# Tuning a nanobody against a Streptomyces IclR family regulator

The target is an IclR family transcriptional regulator domain-containing protein from an unclassified Streptomyces.

Target sequence, possibly a single domain: MGSRMFRLGLGWQPLPGTLALARGPVRELSRATGATVGIFVLREGRTLTAGTVPGELDAVTPMRAGMTFPWTTAAGKILVAGAPDSLPLDPPSRAWAREAARIRETGFALDRQEVMDGVCCVAVPLRGRGGAVVAALGALVDPDRPLPSLAASVVRTGKVISAAMQRRPGS

Starting nanobody, numbered sequentially: EVQLVESGGGQVETGGSLRLSCQASGSLSSFAIVAWFRQRPGKEREFVATIDIDDGIATYGSSVKGRFTISRDNAKSTVYLQMNSLKPEDTAVYYCYAIGYYLESWGQGTQVTVSS

Structures and outcomes here are computed, not measured: each effect comes from comparing predicted interfaces.

## The CDR1 and CDR3 contacts

So here's the deal with the binder's Ile33→Phe + Ile57→Ser variant: it is predicted to bind much worse than the start. Ile33 in CDR1 nestles against the target's Phe108, Leu110 and Pro148, while Ile57 in CDR2 only grazes target Arg112. A rigid ring may crowd that hydrophobic patch, but this candidate has no reliable placement to check.

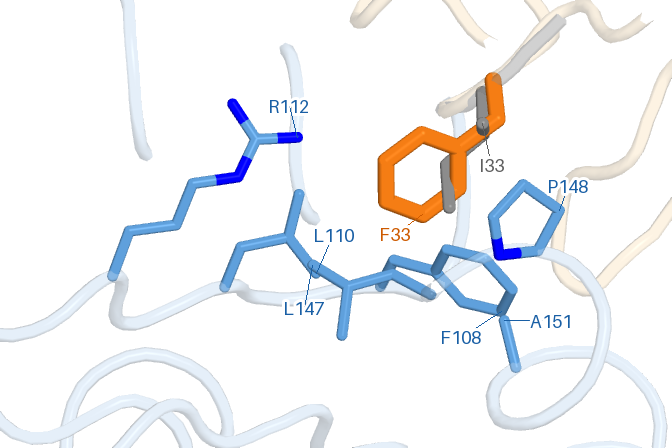
Ile33→Phe near target Phe108, Leu110 and Pro148, with the old side chain gray, the new one orange and target residues blue. The close-ups each come from a single predicted structure, whose polar contacts are dashed; only those that persist from model to model count as bonds in the text.

The binder with Tyr97→Phe + Tyr102→Glu should bind far less avidly than the start. Its Tyr97 rests on target Pro148, and its Tyr102 covers target Glu105, Thr106 and Gly107 while hydrogen-bonding to Arg127. The mutant's pose is uncertain, though trading a ring for an acid beside Glu105 could plausibly hurt.

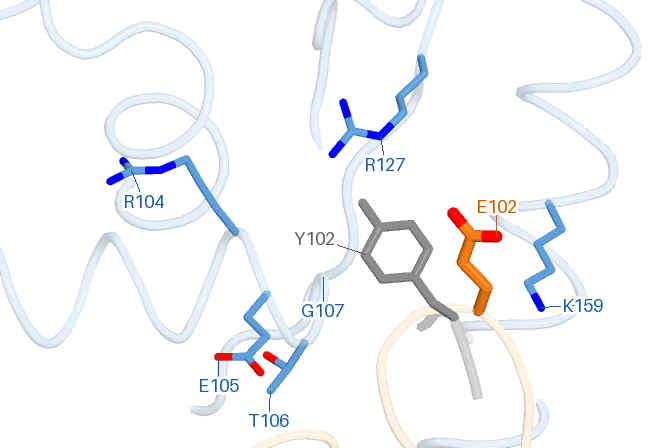
Tyr102→Glu overlaid on the earlier pose, near target Glu105, Thr106 and Arg127.

Honestly, the Ser30→Leu + Phe31→Ser mutant looks like a big step backward in the prediction, with no dependable pose. Both original residues merely brush the target around Thr106, so lost contacts explain little. They may instead help shape CDR1.

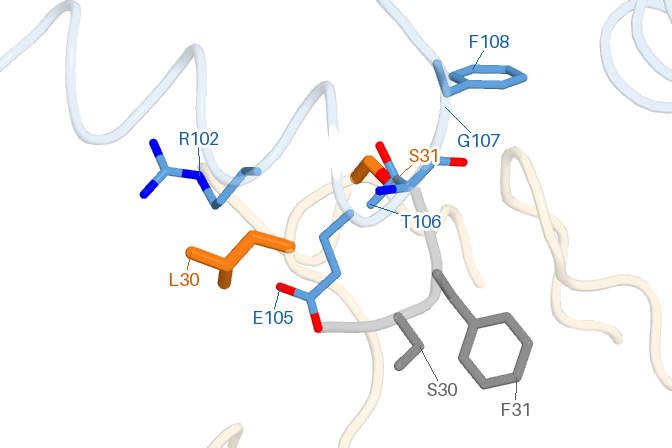
Ser30→Leu + Phe31→Ser overlaid on the earlier pose, near target Glu105 and Thr106.

## CDR2 and the target's Arg112 and Arg102

With Thr50→Asp + Ile57→Arg, the model predicts much better binding, making this the best design so far. Asp50 keeps threonine's contact with target Pro148. Arg57 lies along target Arg112 and hydrogen-bonds to its backbone, which may offset the nearby like charge. The binder's Thr59 also gains a hydrogen bond to Arg112, while its Asp52 loses a salt bridge there. Both mutations carry forward, with the credit unassigned.

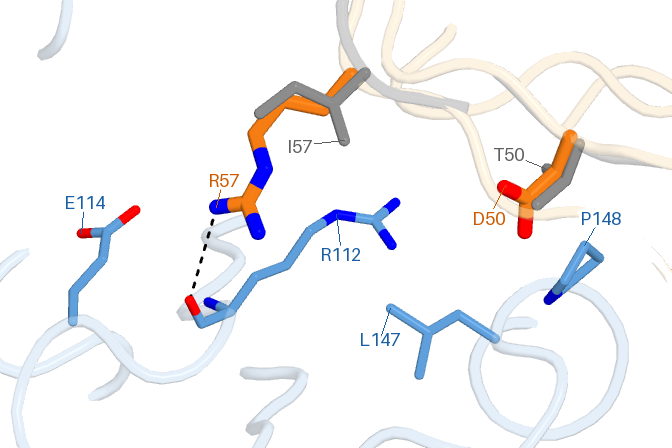
Thr50→Asp + Ile57→Arg beside target Arg112 and Pro148.

Ser29→Arg + Asp50→Thr should bind less avidly than the best design so far. Arg29 keeps a backbone hydrogen bond to target Arg102, but loses serine's bond to target Glu105 and brings positive charges together. The binder's Asp52 regains its salt bridge to Arg112, Thr59 loses its hydrogen bond, and Ile33 leaves target Leu147. Undoing Asp50 may be part of the cost.

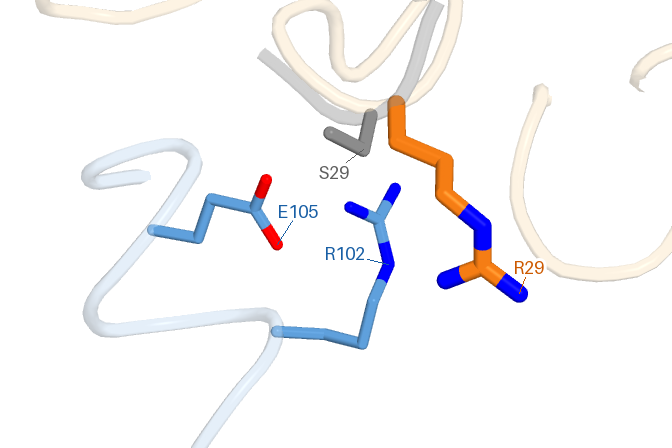
Ser29→Arg beside target Arg102 and Glu105.

Phe31→Leu + Thr59→Ile looks like a major setback in the model. Isoleucine lacks the hydroxyl that Thr59 offers target Arg112, and Phe31, which skims target Arg102 and Thr106, loses its ring. Without a trustworthy pose, either could be responsible.

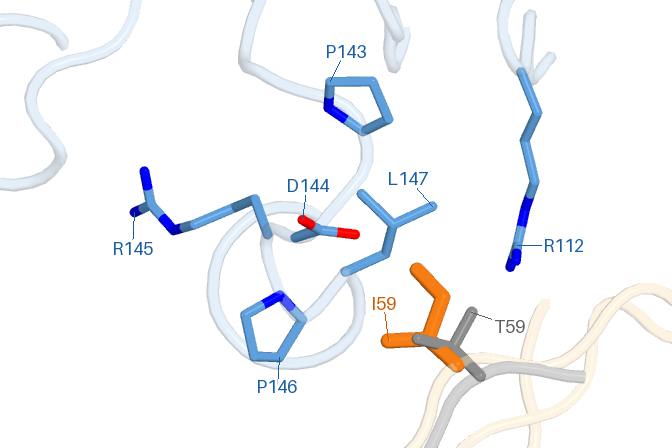
Thr59→Ile near target Arg112 and Pro146.

Here's the deal with Asp54→Tyr + Gly100→Ser: predicted binding improves, and both mutations join the best design so far. Tyr54 gives up aspartate's salt bridge to target Arg102 but lies against both Glu99 and Arg102 on that helix. In CDR3, Ser100 settles against target Thr106, which glycine hardly reaches. A closer fit at either site could explain the gain.

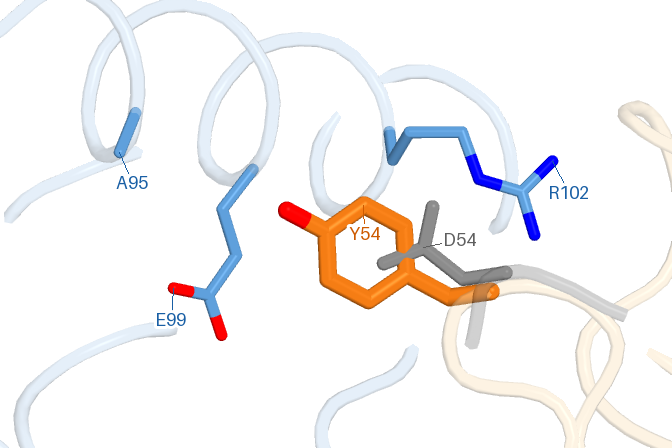
Asp54→Tyr beside target Glu99 and Arg102.

The binder with Asp52→Phe + Ser100→Tyr is expected to bind far less avidly, and the model cannot place it convincingly. Asp52 sits at the fringe of target Leu110 and Arg112, while Ser100 is already against target Thr106. There may be too little room for these rings.

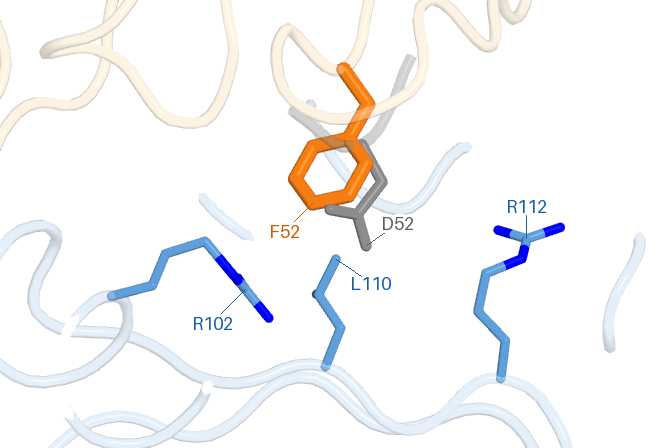
Asp52→Phe near target Leu110 and Arg112.

## CDR3 at Thr106 and CDR1 at Leu110

Honestly, Ser100→Pro + Tyr101→Arg looks like a large predicted loss. The binder's Tyr101 touches target Gly107, Val124, Pro125, Val155 and Lys159, and its backbone hydrogen-bonds to Thr106 and Lys159. No clear pose emerges, but proline could distort that backbone, and arginine seems a poor match for a largely hydrophobic site bordered by lysine.

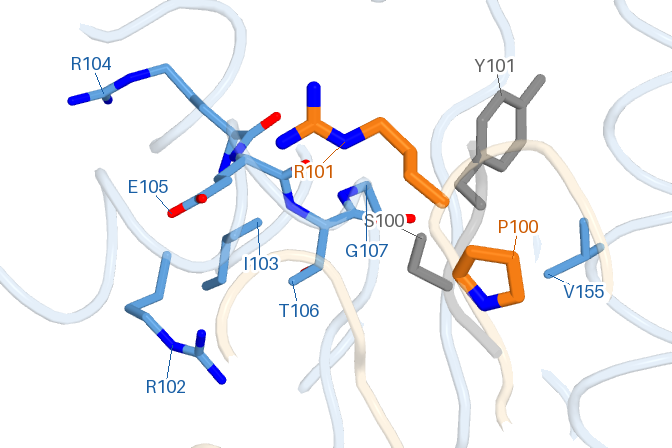
Ser100→Pro + Tyr101→Arg overlaid on the earlier pose, near target Thr106, Gly107 and Val155.

For Ile33→Val + Tyr101→Ser, the prediction is weaker binding. Ser101 preserves the backbone bonds and adds a hydrogen bond to target Gly107, but no longer reaches Val124, Pro125 or Val155. The shorter Val33 loses target Leu110, and the binder's Ser29 loses its bond to target Arg102. The extra hydrogen bond apparently cannot replace the missing hydrophobic contact.

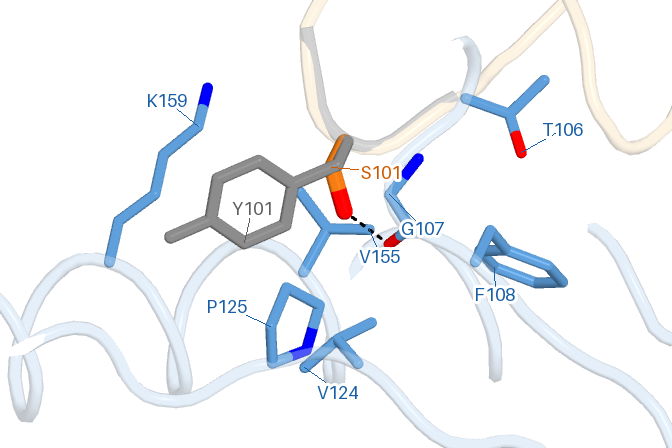
Tyr101→Ser near target Gly107, Val124, Pro125 and Val155.

The binder with Ala32→Val + Ile33→Leu should bind more avidly, so it becomes the best design so far. Val32 extends alanine's contact with target Phe108 to Thr106 and Leu110. Leu33 trades Phe108 for Pro148 while keeping Leu110 and Leu147, and the binder's Ile99 now meets Phe108. The pair seems to fill this patch better, even though Ser29 loses its hydrogen bond to target Glu105.

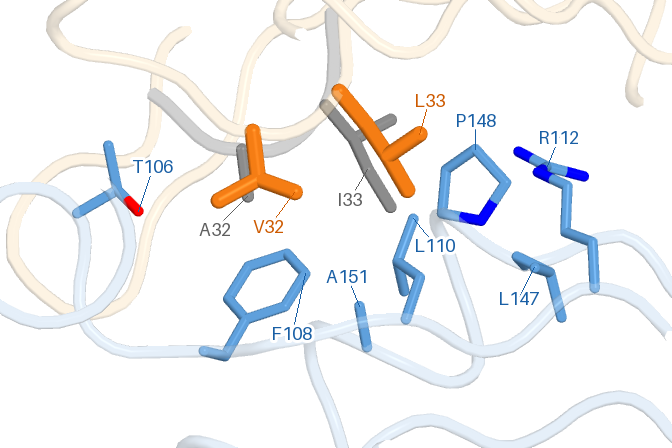
Ala32→Val + Ile33→Leu among target Phe108, Leu110, Leu147 and Pro148.

Leu33→Phe + Arg57→Asn looks like a big step backward in the model. Phe33 keeps leucine's contacts and adds target Ala151, but Asn57 lacks the hydrogen bond to target Arg112's backbone. The binder's Tyr102 gains a bond to target Arg127, yet Phe31 loses its backbone bond to Arg102, Phe37 leaves Pro148, and Asp50 loses the salt bridge it has by now formed with Arg112. The larger ring may be shifting the whole binder.

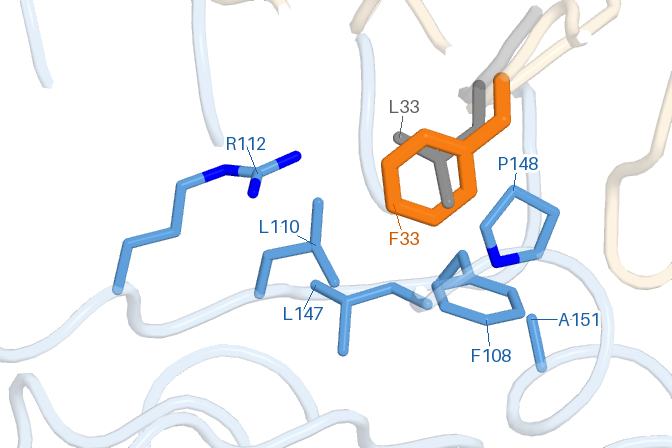
Leu33→Phe among target Leu110, Pro148 and Ala151.

## Around the target's Arg102 helix

So here's the deal with Asp52→Asn + Tyr54→Asn: predicted binding is about the same, and neither mutation is kept. Position 52 still only skims target Leu110. Asn54 replaces the ring's contacts with a hydrogen bond to target Arg102, possibly an even trade. The binder's Thr59 still touches target Arg112 without its hydrogen bond, and Tyr102 slips off target Gly107.

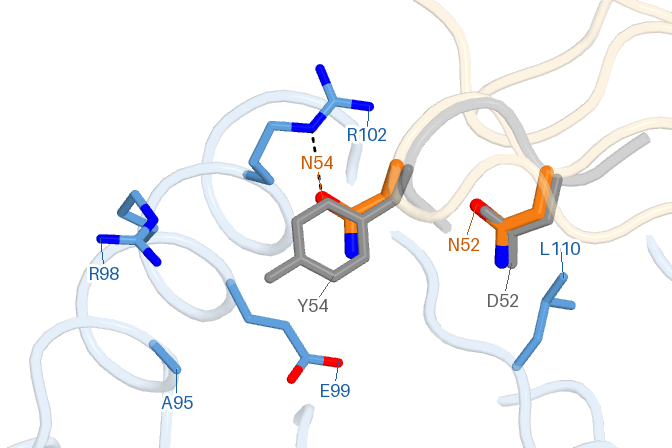
Asp52→Asn + Tyr54→Asn near target Glu99, Arg102 and Leu110.

Ser29→Arg + Tyr54→Asn should bind about as avidly as the best design so far, which stays. Asn54 again hydrogen-bonds to target Arg102, while Arg29 loses the backbone bond to that residue and sits near its charge. Since Arg29 is tolerated here, its earlier pairing with Asp50→Thr may have suffered mainly from losing the aspartate, though the backgrounds differ.

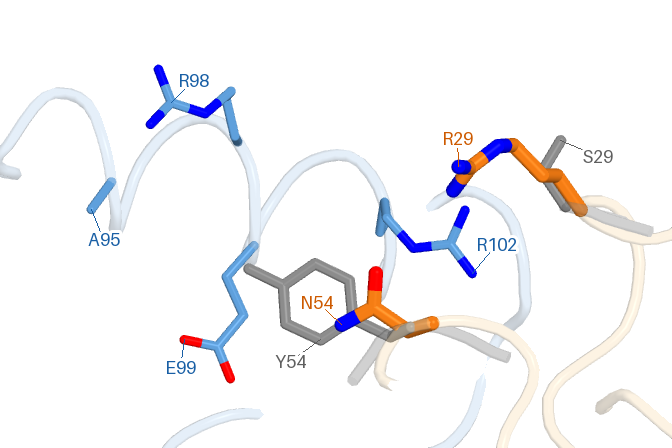
Ser29→Arg + Tyr54→Asn near target Glu99 and Arg102.

Honestly, Ser29→Thr + Phe31→Arg looks much worse in the prediction. Both positions lose their backbone hydrogen bonds to target Arg102: Thr29 makes no lasting contact, and Arg31 only grazes target Thr106. The binder's Arg57 also lets go of target Arg112, suggesting a disturbance that spreads beyond CDR1.

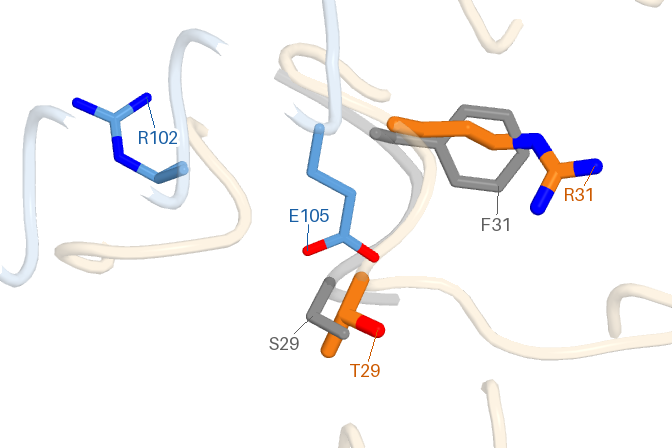
Ser29→Thr + Phe31→Arg near target Arg102 and Glu105.

## CDR3 and the loops beside it

With Ser100→Gln + Tyr101→Arg, predicted binding drops sharply and the pose is unresolved. Glutamine may be too long for serine's spot against target Thr106, and arginine again replaces the ring that covers target Val124, Pro125 and Val155. Their effects cannot be separated.

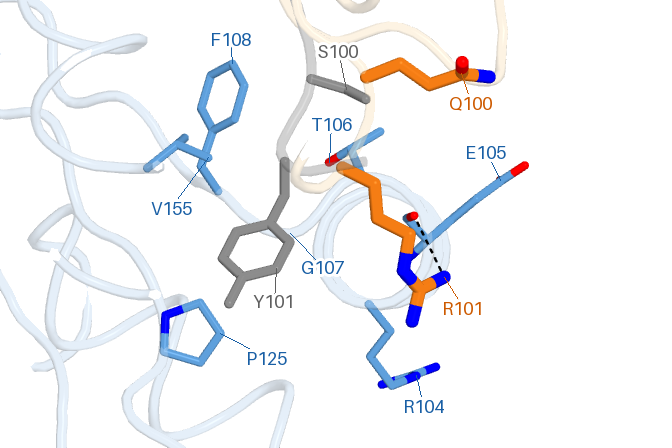
Ser100→Gln + Tyr101→Arg near target Thr106, Pro125 and Val155.

The binder with Tyr54→Trp + Ser100→Val should bind far less avidly, again without a credible pose. Tryptophan may be too bulky beside target Glu99 and Arg102. Alternatively, even valine may crowd target Thr106, since every candidate that replaces Ser100 fares badly.

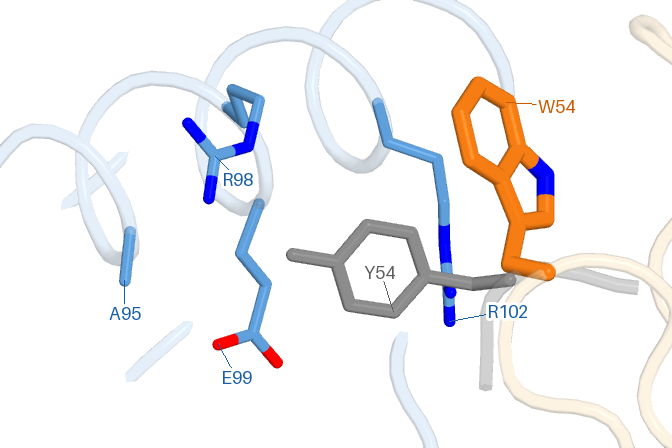
Tyr54→Trp near target Glu99 and Arg102.

Phe31→Asn + Tyr101→Glu looks like a large step backward in the model. Glu101 keeps the backbone bonds and forms a salt bridge with target Arg127, but abandons Val124 and Val155. Asn31 loses the backbone bond to target Arg102. The binder's Arg57 gains a salt bridge to target Glu114, and its Tyr102 bonds to Arg127 while leaving Gly107. These polar gains evidently fail to cover the losses.

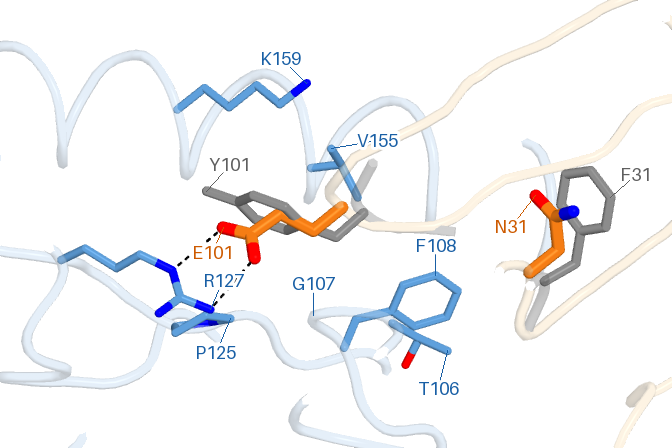
Phe31→Asn + Tyr101→Glu near target Thr106, Pro125, Arg127 and Val155.

## What this target wants from a binder

The overall best carries Ala32→Val + Ile33→Leu + Thr50→Asp + Asp54→Tyr + Ile57→Arg + Gly100→Ser. It has a confidently modelled interface and is predicted to bind far better than the start.

Final sequence: EVQLVESGGGQVETGGSLRLSCQASGSLSSFVLVAWFRQRPGKEREFVADIDIYDGRATYGSSVKGRFTISRDNAKSTVYLQMNSLKPEDTAVYYCYAISYYLESWGQGTQVTVSS

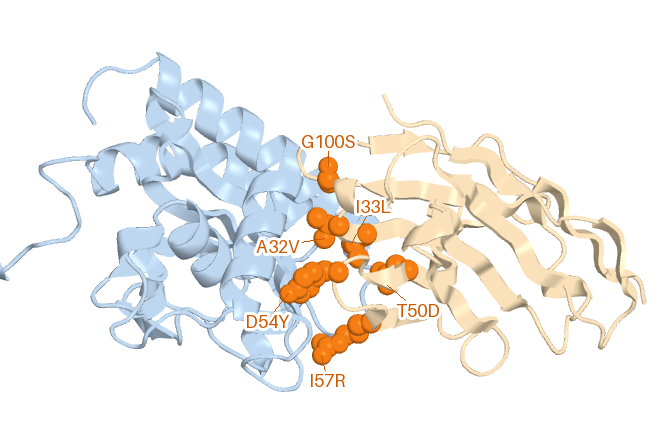
The final complex, with the target pale blue, the binder pale orange and the mutated side chains as orange spheres.

Mutations come in pairs here, so single-position preferences are inferences. The predictions favor medium aliphatic side chains, Val32 and Leu33, on the target's Phe108, Leu110 and Leu147 patch. The binder's Ala35, Phe37, Phe47 and Tyr97 surround target Pro148, and its Ile99 covers target Ala151 and Ala152.

Around target Arg112, they favor an acid at binder position 50, a long hydrogen-bond donor at 57 and a hydroxyl at 59. Facing target Arg102, either tyrosine or asparagine works at 54 in the model.

In CDR3, they favor a small residue at 100, followed by Tyr101 to pair its backbone with target Thr106 and cover Val124, Pro125 and Val155. Tyr102 lies over target Glu105 to Gly107.

The predictions argue against phenylalanine at 33, anything larger than serine at 100, and replacing Phe31, whose side chain may support CDR1. They also discourage trading Tyr101 for a small or charged residue, even when that buys a hydrogen bond or salt bridge.